Designing a minibinder against FadD13

The target, long-chain-fatty-acid--CoA ligase FadD13 from Actinomycetes, possibly a single domain of it: MYIAGREDDMIVSGGENVFATEVENVLAHHPAIADVGVIGVPDNEFGQRLRAYIQPRDDVAAPTPDEVKAFVRERLERYKTPRDVVFVNSLPRNPTGKLLRSRLHQFDETTTPSAAPPGLAAGGKPE

The starting design, a 65-residue minibinder: GPLEQIRINIQLINLNLTLIRRALRRMERTDDPADRARDREKIEYSREQVRLRLAAIRRLIAAHQ

Predicted starting complex, target first:
Amino acid sequence: MYIAGREDDMIVSGGENVFATEVENVLAHHPAIADVGVIGVPDNEFGQRLRAYIQPRDDVAAPTPDEVKAFVRERLERYKTPRDVVFVNSLPRNPTGKLLRSRLHQFDETTTPSAAPPGLAAGGKPE
Amino acid sequence: GPLEQIRINIQLINLNLTLIRRALRRMERTDDPADRARDREKIEYSREQVRLRLAAIRRLIAAHQ
């Protein structure tokens, strides 16, 4: 069988292939969502997990994270349901409207930089 | 860079504060326990986002030096 999907849109979660655009298309139909982007992020248990970035509409009540997840779960296989929901003001798109997925990480909570000294004897790296 | 990341975190704080305010206003206008529970969930999610984003700003300021 030939795979016709785009490789940069495919997320492997728990050994399952998930196309980001499939989840995005479903969420785009939610009446309280103005725009959406989905990516895979590293996950210790599943390899990757899905993170949804949601721009809520201004004129209606925003969905809860559980409502976002339920909307997908009701319409797609359970493994395609985002585990993370992040609300944002706007999604990064180029002038033709294409989602700039590589810029979505800018909305993630910044992890501590590797400025911490190697003070963990068990986990530290030698110089 | 780090200044742009600080700006993004401030924007997300402002968004989440707006979501909290809207949920509180809806709770003032409804007695339905299910609607009130949904609004409490929104508030708790957004409060946690504000806390996380403030912490991120502190780390970015510290790392900028």

The binder's two helices lie across a site made of a target strand (V85 to F87), helical patches at P65 to E67 and H105 to F107, and nearby loops. The site mixes hydrophobic side chains with acidic ones and accessible backbone groups. All structures and binding outcomes here are computed, not measured. Each design is made from the incumbent, the best design so far, and compared with it. Edits always refer to binder residues.

What do I8L, Q11E and L19K do together?

Result: The design is far inferior by the score. In the incumbent, I8 rests against target Q106 and F107, while Q11 and L19 only graze target N89 and A62. The variant cannot be placed reliably. Reshaping a hydrophobic contact or replacing leucine with a charge could be responsible, but the edits are not separated.

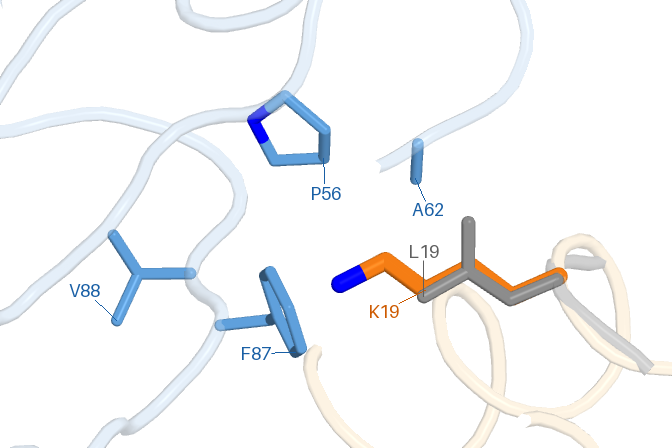
L19K near target A62, F87 and V88, with the designs superimposed, the old side chain gray, the new one orange and target residues blue. The close-ups each come from a single predicted structure, whose polar contacts are dashed; the discussion ignores those that don't recur across predictions.

How does Q5R fare alone?

Result: It is about level by the score and is not kept. Binder Q5 brushes target T110, whereas the arginine finds no lasting partner. Binder R22 and R53 lose hydrogen bonds to the backbone of target D58 and D108, respectively, at little apparent cost.

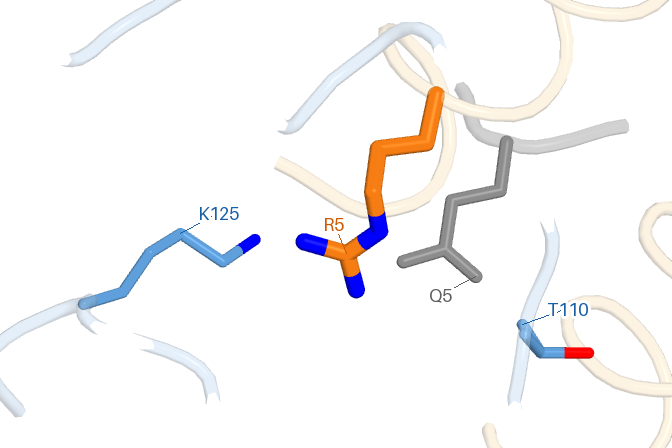
Q5R with target T110 and K125.

What follows from Y45F with L52M?

Result: The pair is predicted to diminish binding greatly. Binder Y45 lies against target P65 and F87 and hydrogen-bonds to the backbone of target V85, while binder L52 contacts target E109. No dependable pose remains. Phenylalanine lacks tyrosine's hydroxyl, so losing that bond is a plausible cause, though L52M may contribute.

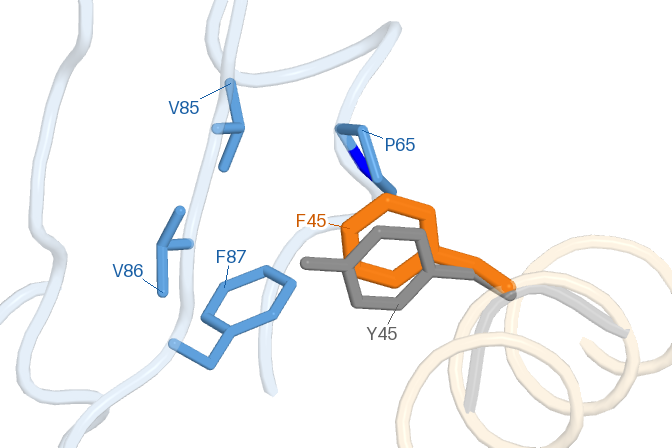
Y45F beside target P65, V85 and F87, with the designs superimposed.

What about N9L with Y45K?

Result: By the score this design is far inferior, and its position on the target is uncertain. Binder N9 only skims target T110, so the likelier loss is the Y45 ring. A flexible lysine offers no flat face to target P65 and F87.

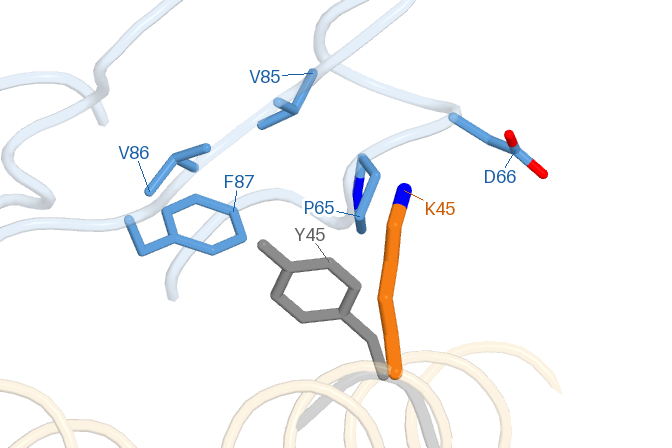
Y45K beside target P65, V85 and F87, with the designs superimposed.

How do G1S, Q5R and K42R perform as a set?

Result: They are predicted to boost binding greatly, and all three enter the incumbent. Neither S1 nor R5 holds a contact in this model. Binder R42 keeps the lysine's hydrogen bond to the backbone of target A62 and its contact with T64, adding packing against A62 and a salt bridge to target E67. Arginine's broad charged tip can serve several partners, making K42R the likeliest contributor, although it is not isolated.

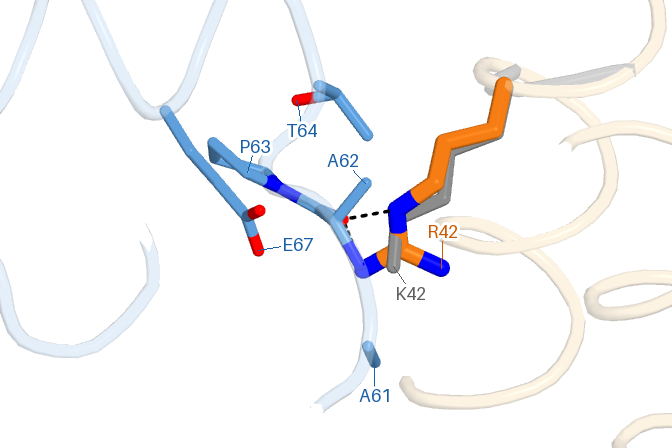
K42R among target A62, T64 and E67, with the designs superimposed.

What happens with E41F and R53K?

Result: The design is far inferior by the score. In the incumbent, E41 hydrogen-bonds to target T64 and the backbone of D66, despite sitting near D66's like charge, and binder R53 bonds to the backbone of target F107. The variant has no trustworthy pose. Phenylalanine's side chain cannot make those bonds and lysine has less reach than arginine, so either edit could matter.

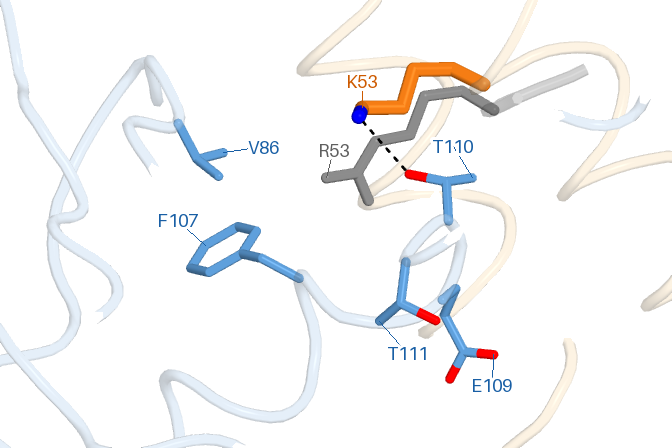
R53K near target F107, E109 and T111.

What does Q11F do?

Result: It is predicted to diminish binding sharply. Glutamine and phenylalanine both just brush target N89, so the contacts do not explain the drop. A large hydrophobic ring may be poorly suited to this polar edge.

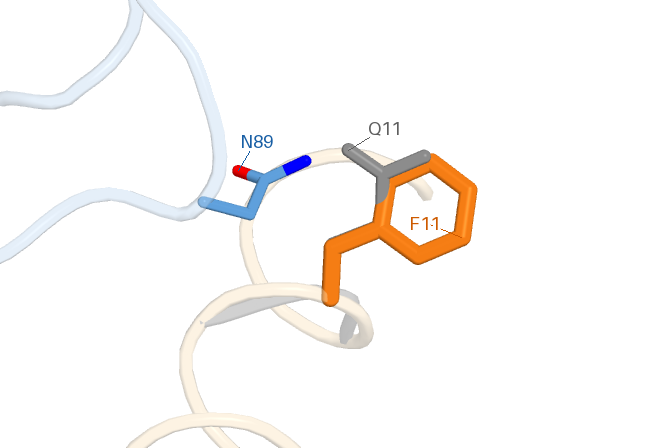
Q11F beside target N89, with the designs superimposed.

And Q11E?

Result: This design is superior by the score and becomes the incumbent. The glutamate also just brushes target N89, so no new contact accounts for the gain. The first design's loss now looks more attributable to I8L or L19K, although its background differed.

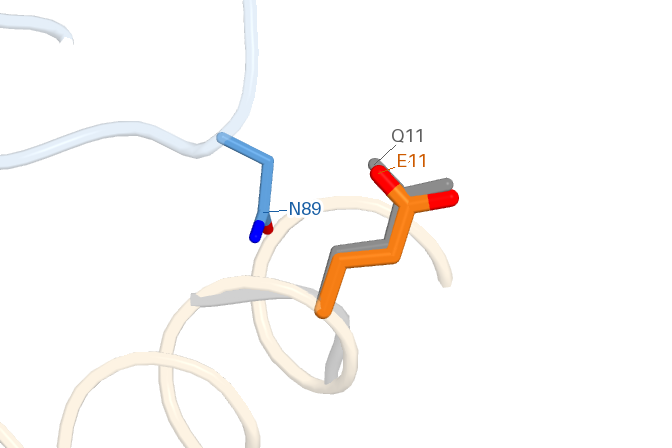
Q11E beside target N89, with the designs superimposed.

What comes of L15K, R42M and R53K?

Result: Predicted binding is greatly diminished, and the binder adopts a different pose. Binder L15 lay against target F87, V88 and N89; the lysine leaves F87, touches F107 and hydrogen-bonds to target S90. Binder M42 trades the arginine's contacts with target A62 and T64 for F87. Binder K53 meets target T111, giving up the bond to F107's backbone and a salt bridge with E109. The new contacts apparently fail to replace the old ones.

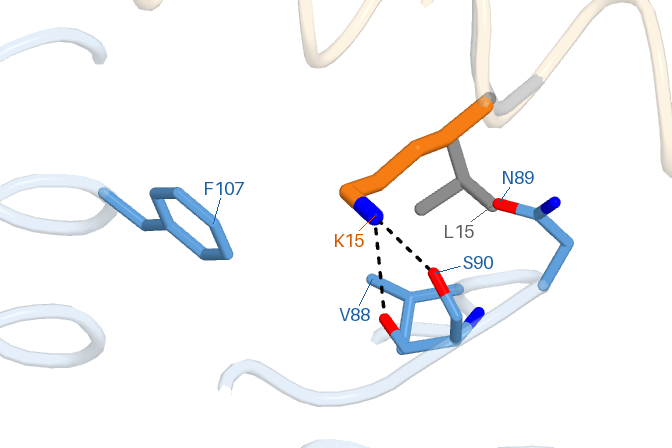
L15K among target V88, N89, S90 and F107, with the designs superimposed.

How does R42F compare?

Result: It is inferior by the score. The ring fits against target T64, P65 and F87 but cannot keep the hydrogen bond to A62's backbone. Elsewhere, binder R22 gains a bond to the backbone of target D58, and binder R38 settles against target E67. Even so, a hydrogen-bond donor seems worth more at position 42 than extra hydrophobic contact.

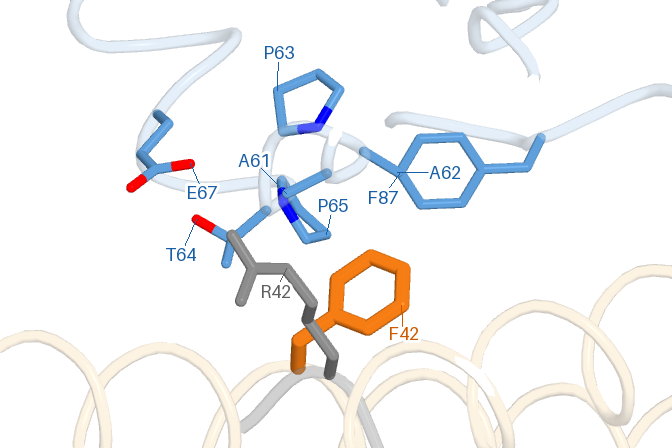
R42F among target A62, T64, P65 and F87.

What is the effect of P2V, E41R and R53Y?

Result: Together they are predicted to diminish binding greatly, leaving no reliable pose. Binder P2 has no lasting contact, and E41 only grazes target T64 in this incumbent. Binder R53 engages both the backbone of target F107 and the charge of E109. Tyrosine cannot form that salt bridge, a possible cause that is not tested alone.

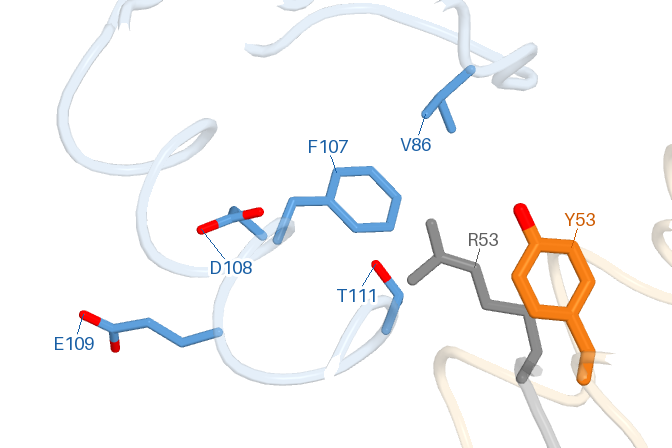
R53Y near target F107, D108 and E109.

Where do P2R, E11F and R38G lead?

Result: The design is far inferior by the score and cannot be placed with confidence. Binder P2 lies clear of the target, E11 skims target N89, and R38 skims target T64 and E67. Phenylalanine at 11 has already fared poorly alone, and glycine may also loosen the second helix.

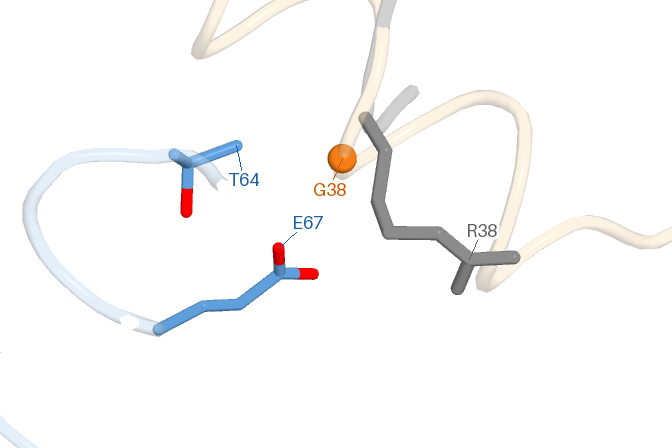
R38G near target T64 and E67.

What does L15N do by itself?

Result: A large drop in binding is predicted. Binder L15 nestles against target F87, V88 and N89, and with asparagine no convincing pose is found. The two side chains are fairly close in size, which suggests that this patch needs leucine's hydrophobic character.

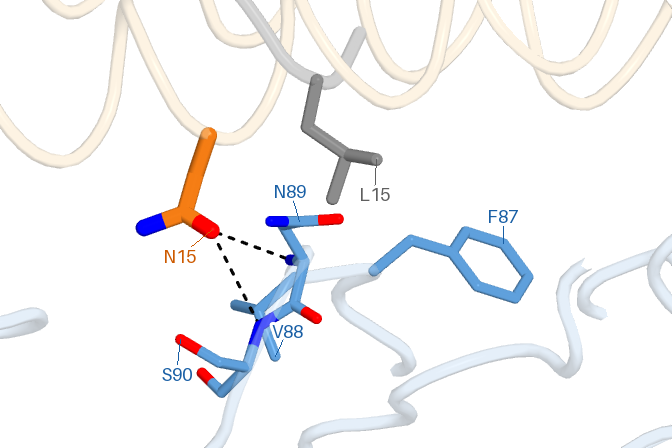
L15N beside target F87, V88 and N89.

How do L19I and Y45H fare together?

Result: The pair is superior by the score, and both edits are carried forward. Binder I19 touches target F87, as the leucine did. Binder H45 preserves tyrosine's contacts with target P65 and F87 and its bond to the V85 backbone, consistent with histidine also being a ring that can hydrogen-bond. Binder E41 gains contact with target P65, perhaps reflecting a closer fit, but neither edit can be credited alone.

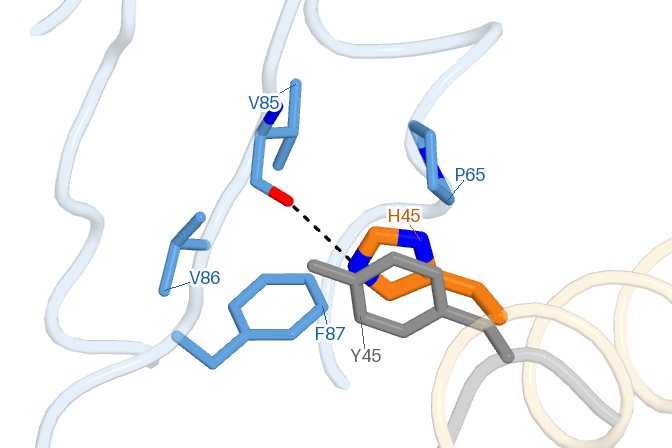
Y45H beside target P65, V85 and F87.

What about E11F, P33G and V50I?

Result: This set is predicted to diminish binding greatly, and its pose is uncertain. In the incumbent, E11 now makes a hydrogen bond with target N89 involving the backbone, while P33 and V50 hold no target contact. Phenylalanine at 11 is again a suspect, though the other edits could disturb the binder's fold.

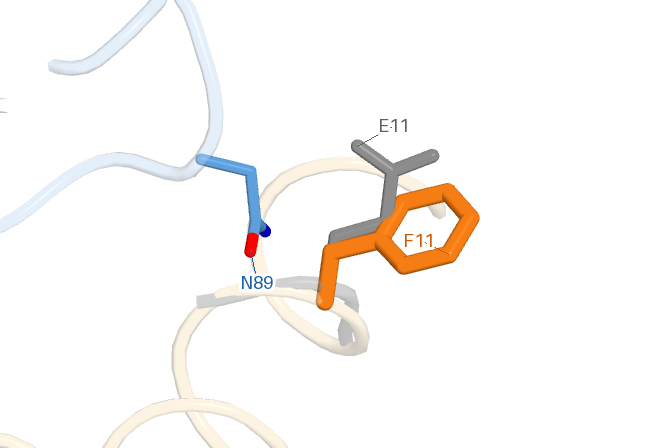
E11F beside target N89, with the designs superimposed.

What happens with H45K?

Result: It is far inferior by the score. Histidine's fit against target P65 and F87 and its bond to V85 give way to an unresolved placement. Lysine can donate hydrogen bonds too, so this single edit suggests that the ring shape matters.

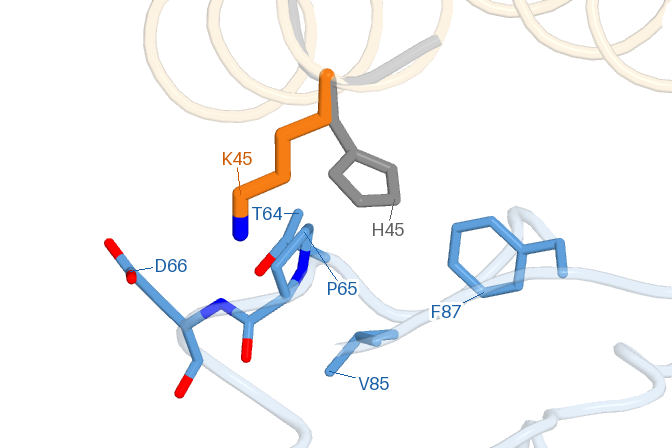
H45K beside target P65, V85 and F87, with the designs superimposed.

How do E11K, R22Q and Q49M perform?

Result: Predicted binding is greatly diminished, with no dependable pose. The edits alter binder E11, which bonds to target N89, R22, which grazes target D58, and Q49, which lies against target V86. Reversing the charge at 11 may hurt, but the cause is not isolated.

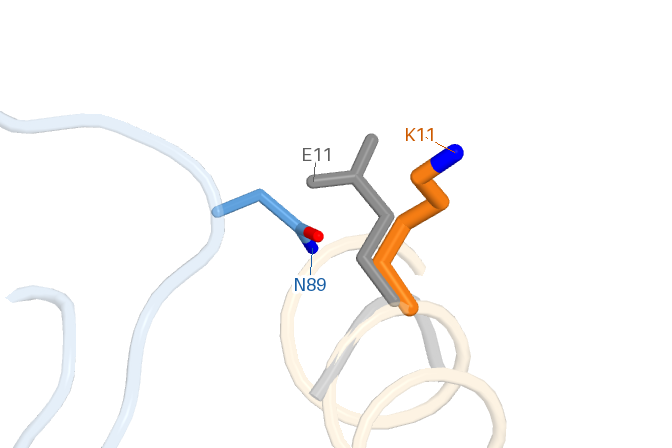
E11K beside target N89, with the designs superimposed.

What do E11D and A63I change?

Result: Predicted binding is essentially unchanged, so the incumbent stays. Binder D11 retains the backbone hydrogen bond with target N89, and binder position 63 stays clear of the target with either residue. A shorter acid appears acceptable at 11.

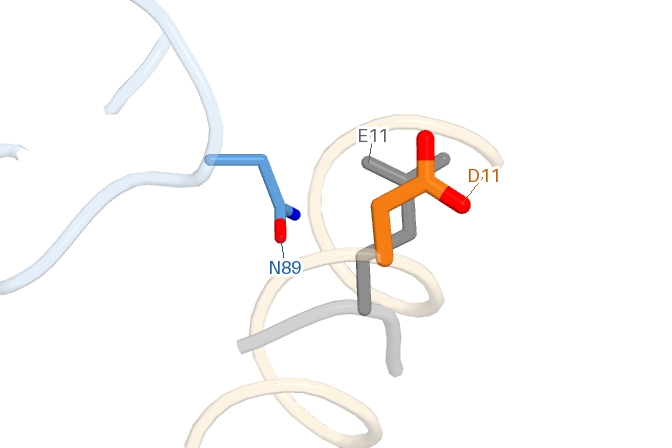
E11D beside target N89.

The best design overall is the one produced by L19I and Y45H, which also carries G1S, Q5R, Q11E and K42R. It is far superior to the start by the score, and its interface is predicted with confidence.

Its sequence: SPLERIRINIELINLNLTIIRRALRRMERTDDPADRARDRERIEHSREQVRLRLAAIRRLIAAHQ

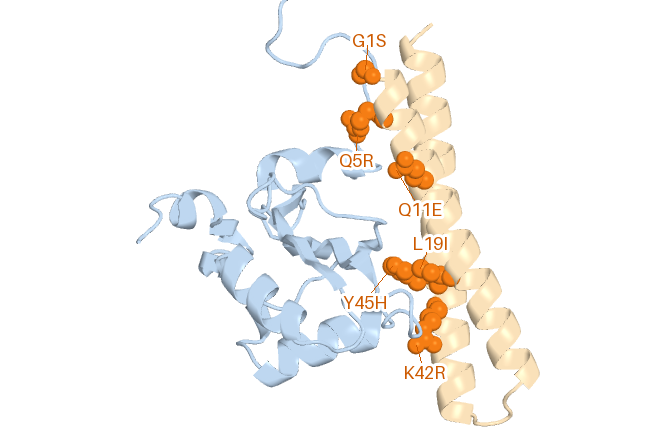
The final complex, with the target pale blue, the binder pale orange and side chains that differ from the start as orange spheres.

What does this target want from a binder?

The predictions favor a hydrophobic face on the first helix, with binder I8, L12, L15 and I19 covering target F87, V88 and F107. The evidence is clearest for L15. At the edge of this face, binder position 11 does best with an acid beside target N89.

On the second helix, they favor a hydrogen-bonding ring at binder position 45, histidine or tyrosine, lying against target P65 and F87 and reaching the V85 backbone. Arginine suits binder position 42, where it bonds to the backbone of target A62. Its salt bridge to target E67 is absent from the final model, where binder R38 supplies one. Binder E41, by target T64 and D66, and binder R53, by target F107 and E109, appear worth keeping, though both are changed only alongside other edits.

The predictions disfavor a polar side chain at binder position 15, lysine at 45, and phenylalanine at 11 or 42.